Biochemist: The target is a bacterial mRNA interferase: MKSADIYWVNLDPTIGDEIKKKRPVVILNEGHQKHLKLAIVVPITSWRSKLEENPFFVTLEPSQANRLTKKSLIDCFQVRAVSHHRFLEKLGQITEKQMDLIKKSLSLILDIDPEDCE

The starting nanobody is: QVQLQESGGGLEQPGGSLRLSCATSGVISSKNSMGWYRQAPGKQRELVATFFSSGDTNYADFVEGRFTISRDNAKNTVYLQMNGLRPEDTAVYYCHAFNASDDPDDANDYWGQGTQVTVSS

Structural biologist: Every structure and binding outcome here is predicted rather than measured.

Biochemist: Numbering each chain sequentially, does the binder's Thr50 to Asp push affinity up or down?

Structural biologist: Sharply down, in the prediction. This CDR2 threonine has no steady target contact, yet the aspartate variant finds no reliable pose. The contacts don't explain why.

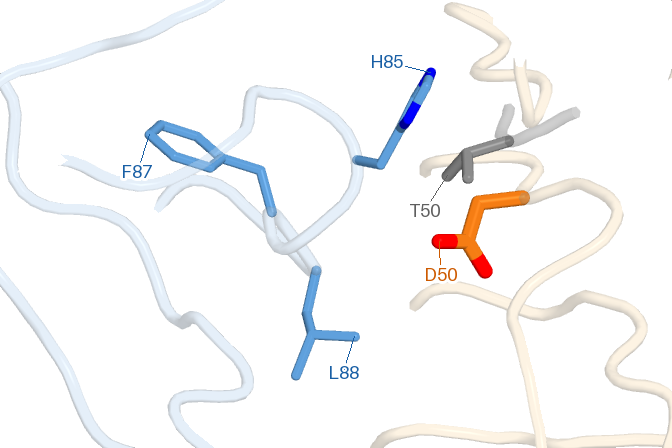
Thr50 to Asp, with the old side chain gray, the new one orange, and target His85, Phe87 and Leu88 blue. Only one of the repeated predictions is pictured each time, with dashes for its possible hydrogen bonds; the text goes by what most predictions agree on, which may be fewer bonds.

Biochemist: Is Pro104 to Leu an upgrade?

Structural biologist: No, a large predicted downgrade. This CDR3 proline nestles against target Pro24, Ile44 and Thr45, and with leucine no convincing complex forms. Being hydrophobic is apparently not enough there.

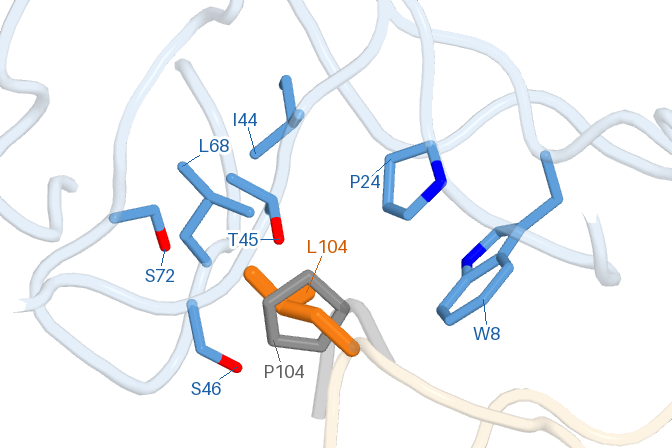
Pro104 to Leu, with target residues including Pro24, Ile44 and Thr45.

Biochemist: What does Asp103 to Pro mean for binding?

Structural biologist: Greatly reduced binding, as modelled. The CDR3 aspartate lies against target Lys70 and forms a salt bridge with it. Proline removes the charge and restricts the backbone, and either could explain why the pose becomes uncertain.

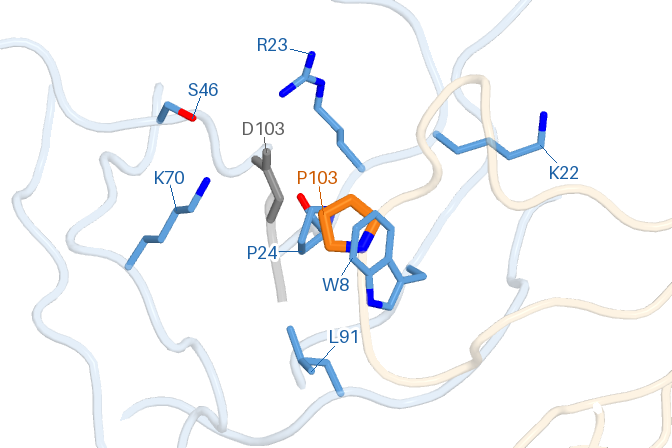
Asp103 to Pro laid onto the template's pose, with target residues including Ser46 and Lys70.

Biochemist: Weaker or stronger with Asp103 to Leu?

Structural biologist: Much weaker, by prediction, with no dependable pose. Leucine lacks proline's backbone restriction, so I infer that the polar carboxylate itself matters beside target Lys70.

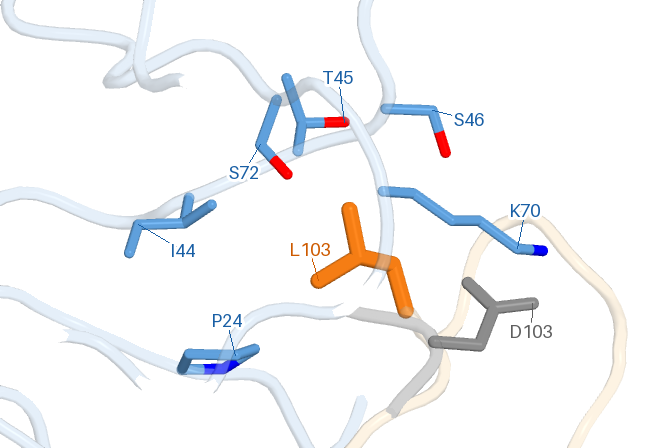
Asp103 to Leu, with target residues including Ser46, Lys70 and Ser72.

Biochemist: True or false: Ala100 to Gly costs some binding.

Structural biologist: True, and the computed loss is large. This CDR3 alanine only grazes target Trp8, so contacts hardly explain the unresolved pose. Glycine may loosen the loop at this point.

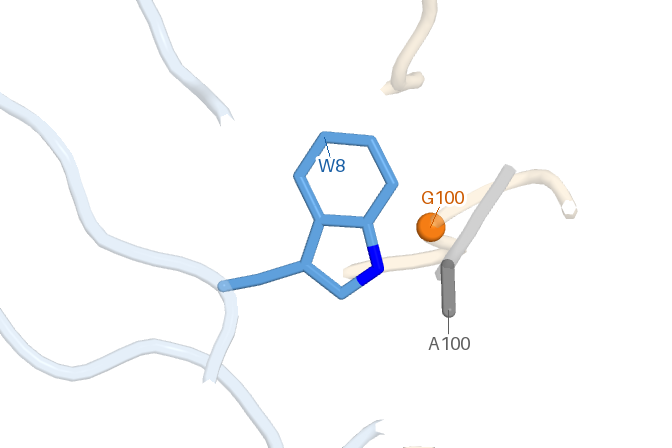
Ala100 to Gly, with target Trp8.

Biochemist: How would Asp109 to Lys fare against the template, our best design so far?

Structural biologist: Likely far worse. The CDR3 aspartate forms a salt bridge with target Lys22, and the variant has no clear placement. Putting two positive charges together probably turns attraction into repulsion.

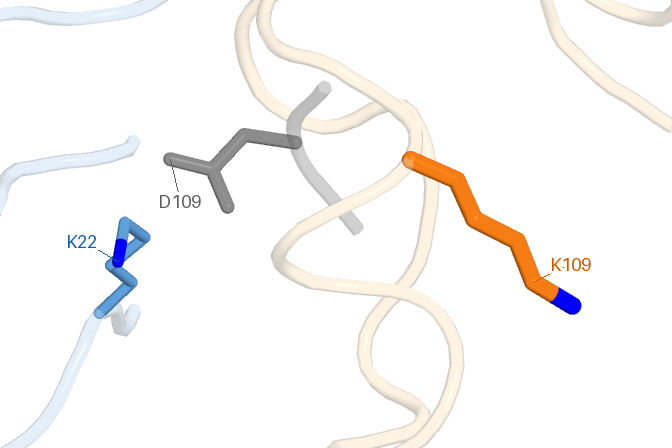
Asp109 to Lys laid onto the template's pose, with target Lys22.

Biochemist: Does Ser33 to Tyr move affinity up or down?

Structural biologist: Far down, as predicted. This CDR1 serine hydrogen-bonds to the backbone of target Leu88. Tyrosine yields no trustworthy pose, perhaps because its hydroxyl sits too far out to make that bond.

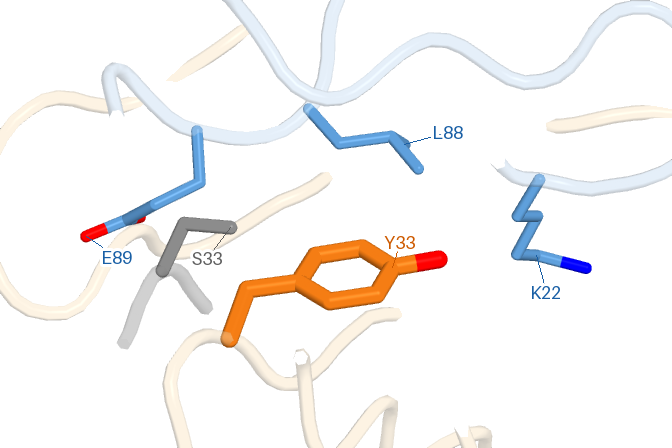
Ser33 to Tyr, with target Lys22, Leu88 and Glu89.

Biochemist: Would Pro104 to Gln be an upgrade?

Structural biologist: No, a severe downgrade in the model. Proline's fit against target Pro24, Ile44 and Thr45 gives way to no definite pose. A flexible polar chain seems a poor replacement for a compact ring.

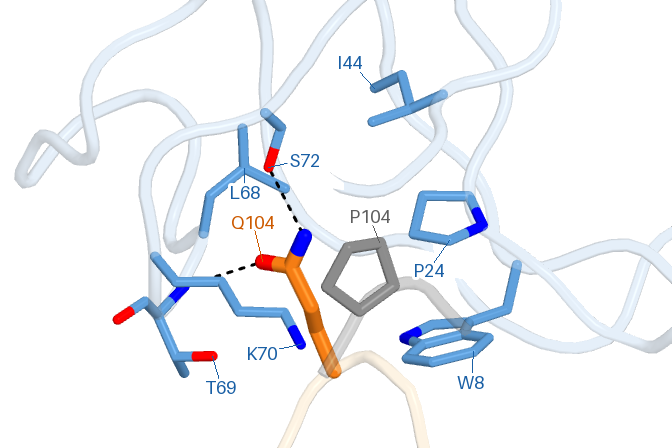
Pro104 to Gln, with target residues including Pro24, Ile44 and Leu68.

Biochemist: Sum up the consequence of Pro104 to Gly.

Structural biologist: Heavily reduced predicted binding, again without a credible complex. Glycine cannot be too bulky, so the three substitutions together suggest that proline supplies both a close fit and a stiff loop.

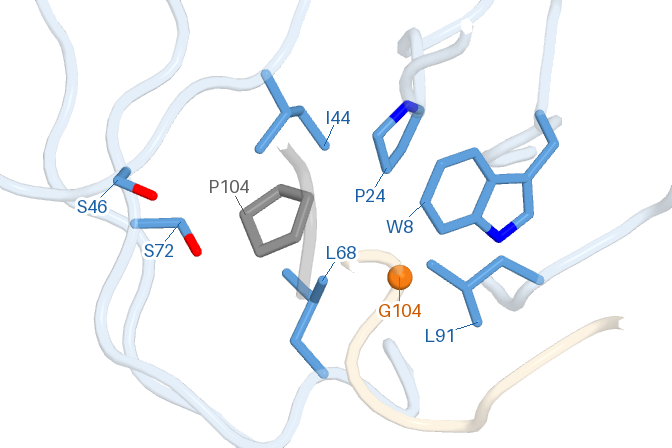
Pro104 to Gly laid onto the template's pose, with target residues including Trp8, Pro24 and Ile44.

Biochemist: Is the binder weaker or stronger with Ser53 to Asp?

Structural biologist: Predicted to be far weaker. This CDR2 serine hydrogen-bonds to target Glu89 through both backbone and side chain. Aspartate leaves the docking unsettled, plausibly because the two carboxylates repel.

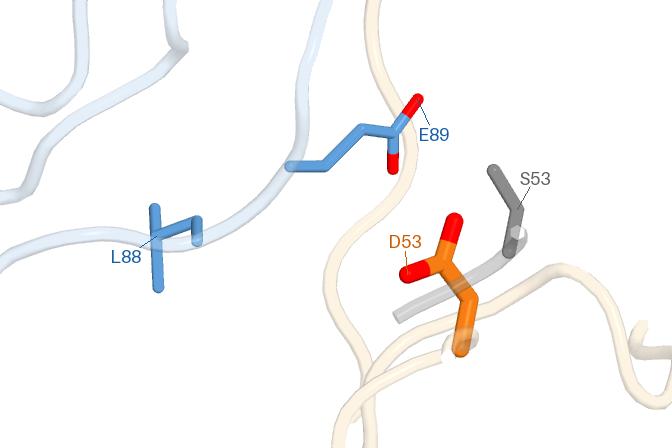
Ser53 to Asp, with target Leu88 and Glu89.

Biochemist: True or false: Ser33 to Thr sacrifices binding.

Structural biologist: True, a great deal of it, by prediction. Threonine keeps a hydroxyl, yet no reliable pose emerges. Serine's bond to the target's Leu88 backbone may need a geometry that even an added methyl disturbs.

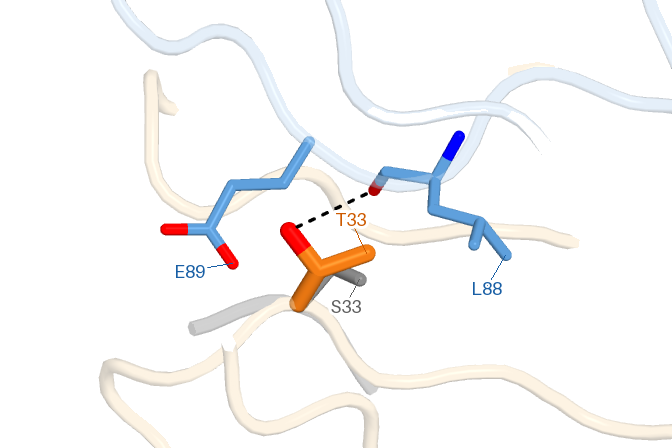
Ser33 to Thr, with target Leu88 and Glu89.

Biochemist: Were the binder to carry Asp106 to Tyr, how would it fare?

Structural biologist: Likely better, and it replaces the starting design as the template. The CDR3 aspartate merely brushes target Trp8, and tyrosine brushes Trp8 and Lys22. Meanwhile, binder Asp103 trades its salt bridge with target Lys70 for a hydrogen bond to target Ser46. These contacts don't clearly explain the gain, though less charge crowding in an acidic loop might help.

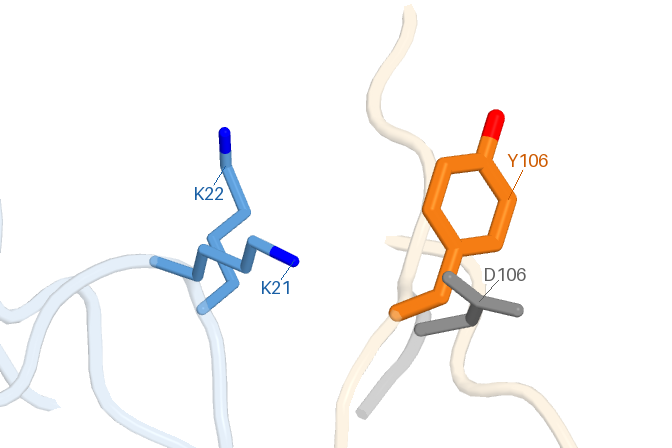
Asp106 to Tyr, with target Lys21 and Lys22.

Biochemist: Does Asp102 to Gly send affinity up or down?

Structural biologist: Up, in the prediction, so this step carries forward. The CDR3 aspartate touches target Thr69 and bonds to it through its own backbone. Glycine keeps that bond and adds one between the two backbones, perhaps because it can adopt angles other residues resist.

Binder Ala100 also shifts from target Trp8 onto Glu89 and Leu91, and the backbone of binder Tyr59 bonds to target His85. In exchange, binder Phe98 leaves target Lys22, and binder Asp103 loses its bond to target Ser46.

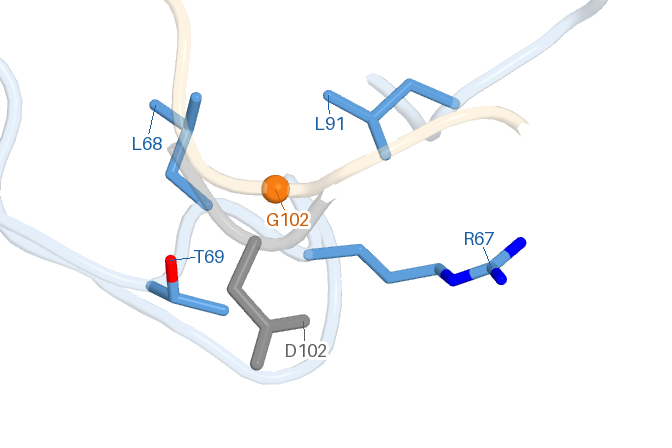
Asp102 to Gly, with the old binder laid onto the new pose beside target Arg67, Leu68, Thr69 and Leu91.

Biochemist: Is Ala100 to Gln an upgrade?

Structural biologist: No, a major computed downgrade. Alanine rests on target Glu89 and Leu91, whereas glutamine meets Trp8 and Leu91. Binder Asn58 also loses its hydrogen bond to the target's His84 backbone. Taken with the glycine result, a single methyl seems to suit this position.

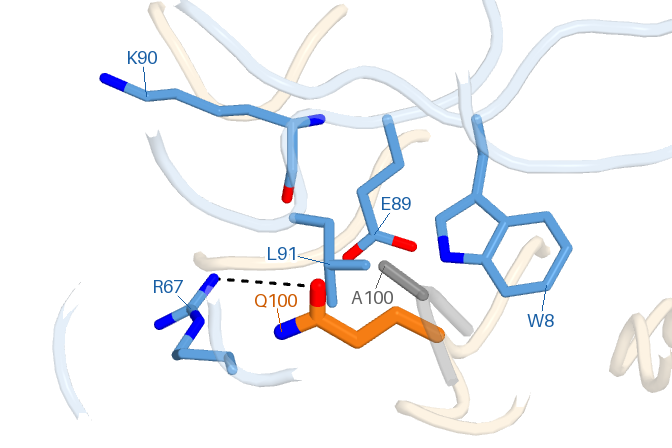
Ala100 to Gln, with target residues including Trp8, Glu89 and Leu91.

Biochemist: Summarise the effect of Asp109 to Trp.

Structural biologist: Reduced binding is predicted. Tryptophan still leans on target Lys22 but cannot form the salt bridge. As with the lysine substitution, the result suggests that negative charge matters here.

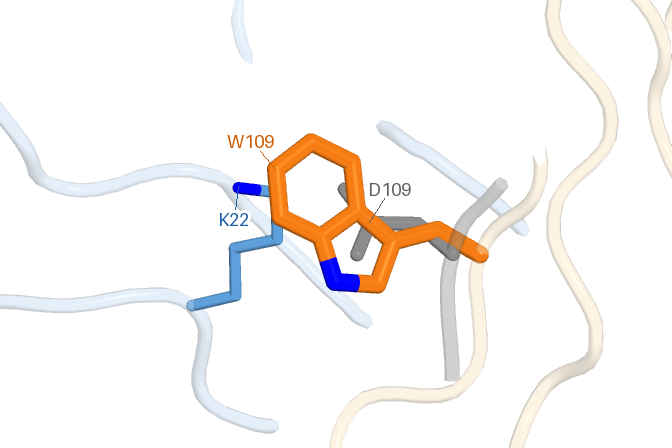
Asp109 to Trp, with target Lys22.

Biochemist: Weaker or stronger with Asn32 to Ser?

Structural biologist: Stronger, as modelled, and serine joins the template. Both residues at this CDR1 position only skim target Glu89, so the contacts offer no explanation.

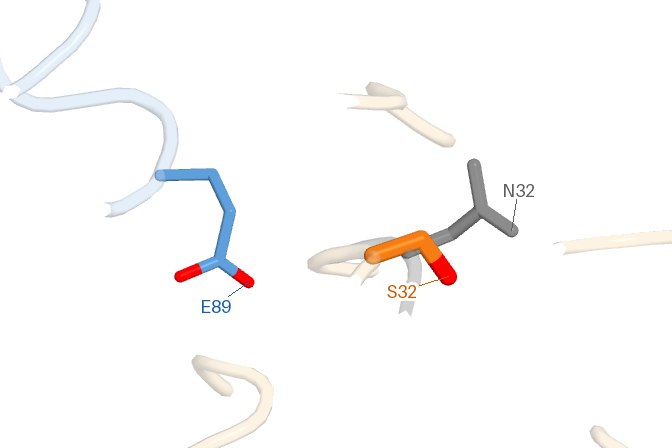
Asn32 to Ser, with target Glu89.

Biochemist: True or false: Gly102 to Ile costs binding.

Structural biologist: True, the expected loss is large. Glycine's two hydrogen bonds with target Thr69 disappear, and isoleucine scarcely reaches target Trp8. Binder Asp103 loses its backbone bond to target Thr69 and its packing against Lys70, while binder Ala100 leaves target Leu91. A bulky, branched residue probably prevents the close approach that glycine allows.

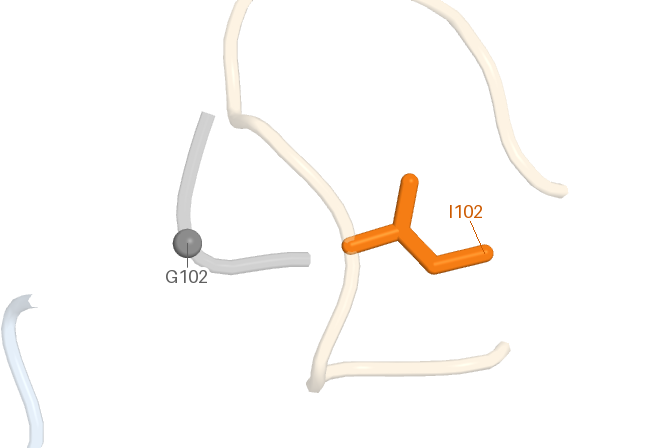
Gly102 to Ile, with the old binder laid onto the new pose and no target residue near enough to draw.

Biochemist: How would Ser33 to Lys compare with the template?

Structural biologist: Likely worse, so serine stays. It hydrogen-bonds to the target's Leu88 backbone and, through its own backbone, to target Glu89. Lysine lies against both but makes neither bond. Binder Asp109 gains packing against target Lys22, while binder Asn58 loses its bond to target His84. All three replacements point to serine's particular bonding geometry.

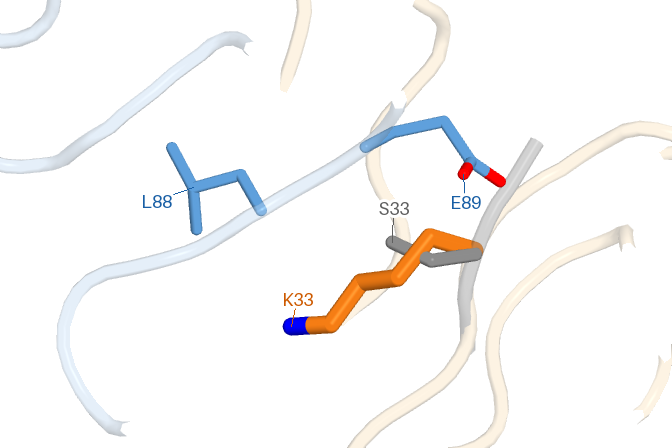
Ser33 to Lys, with target Leu88 and Glu89.

Biochemist: Which design comes out best overall?

Structural biologist: The one carrying Asp106 to Tyr, Asp102 to Gly and Asn32 to Ser. It has a confidently modelled interface and is predicted to bind far better than the start.

Its sequence is: QVQLQESGGGLEQPGGSLRLSCATSGVISSKSSMGWYRQAPGKQRELVATFFSSGDTNYADFVEGRFTISRDNAKNTVYLQMNGLRPEDTAVYYCHAFNASGDPDYANDYWGQGTQVTVSS

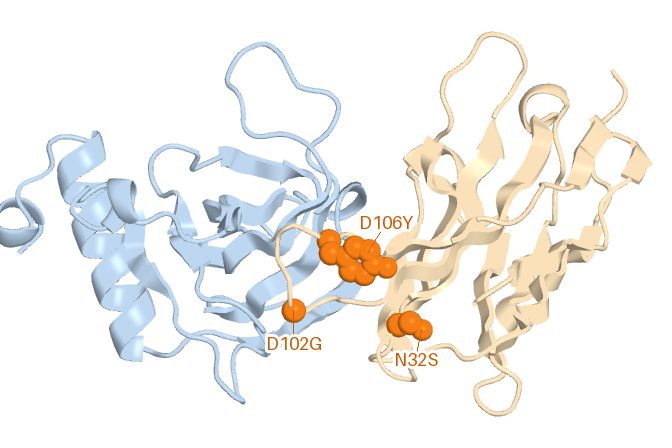
The whole final complex, with the target pale blue, the binder pale orange, and substituted positions 32, 102 and 106 as orange spheres.

Biochemist: What does this target want from a binder?

Structural biologist: The predictions favor a CDR3 with acids facing the target's basic residues: Asp103 at Lys70, a salt bridge present again in the final design, Asp105 at Arg23, and Asp109 at Lys22. They also favor compact residues in that loop, with Pro104 against target Pro24, Ile44 and Thr45, Gly102 along target Thr69, and Ala100 on target Glu89 and Leu91.

On the target strand bearing Leu88 and Glu89, they favor small hydrogen-bonding serines at binder positions 33 and 53. Binder Phe52 and Phe98 add aromatic packing there, though they, like Asp105, go untested. Binder Tyr106 and Ser32 are preferred despite making little contact.

The predictions disfavor acids at binder positions 50 and 53, loss of the acids at 103 and 109, added bulk at 100 or 102, glycine at 100, and replacement of Pro104 or Ser33.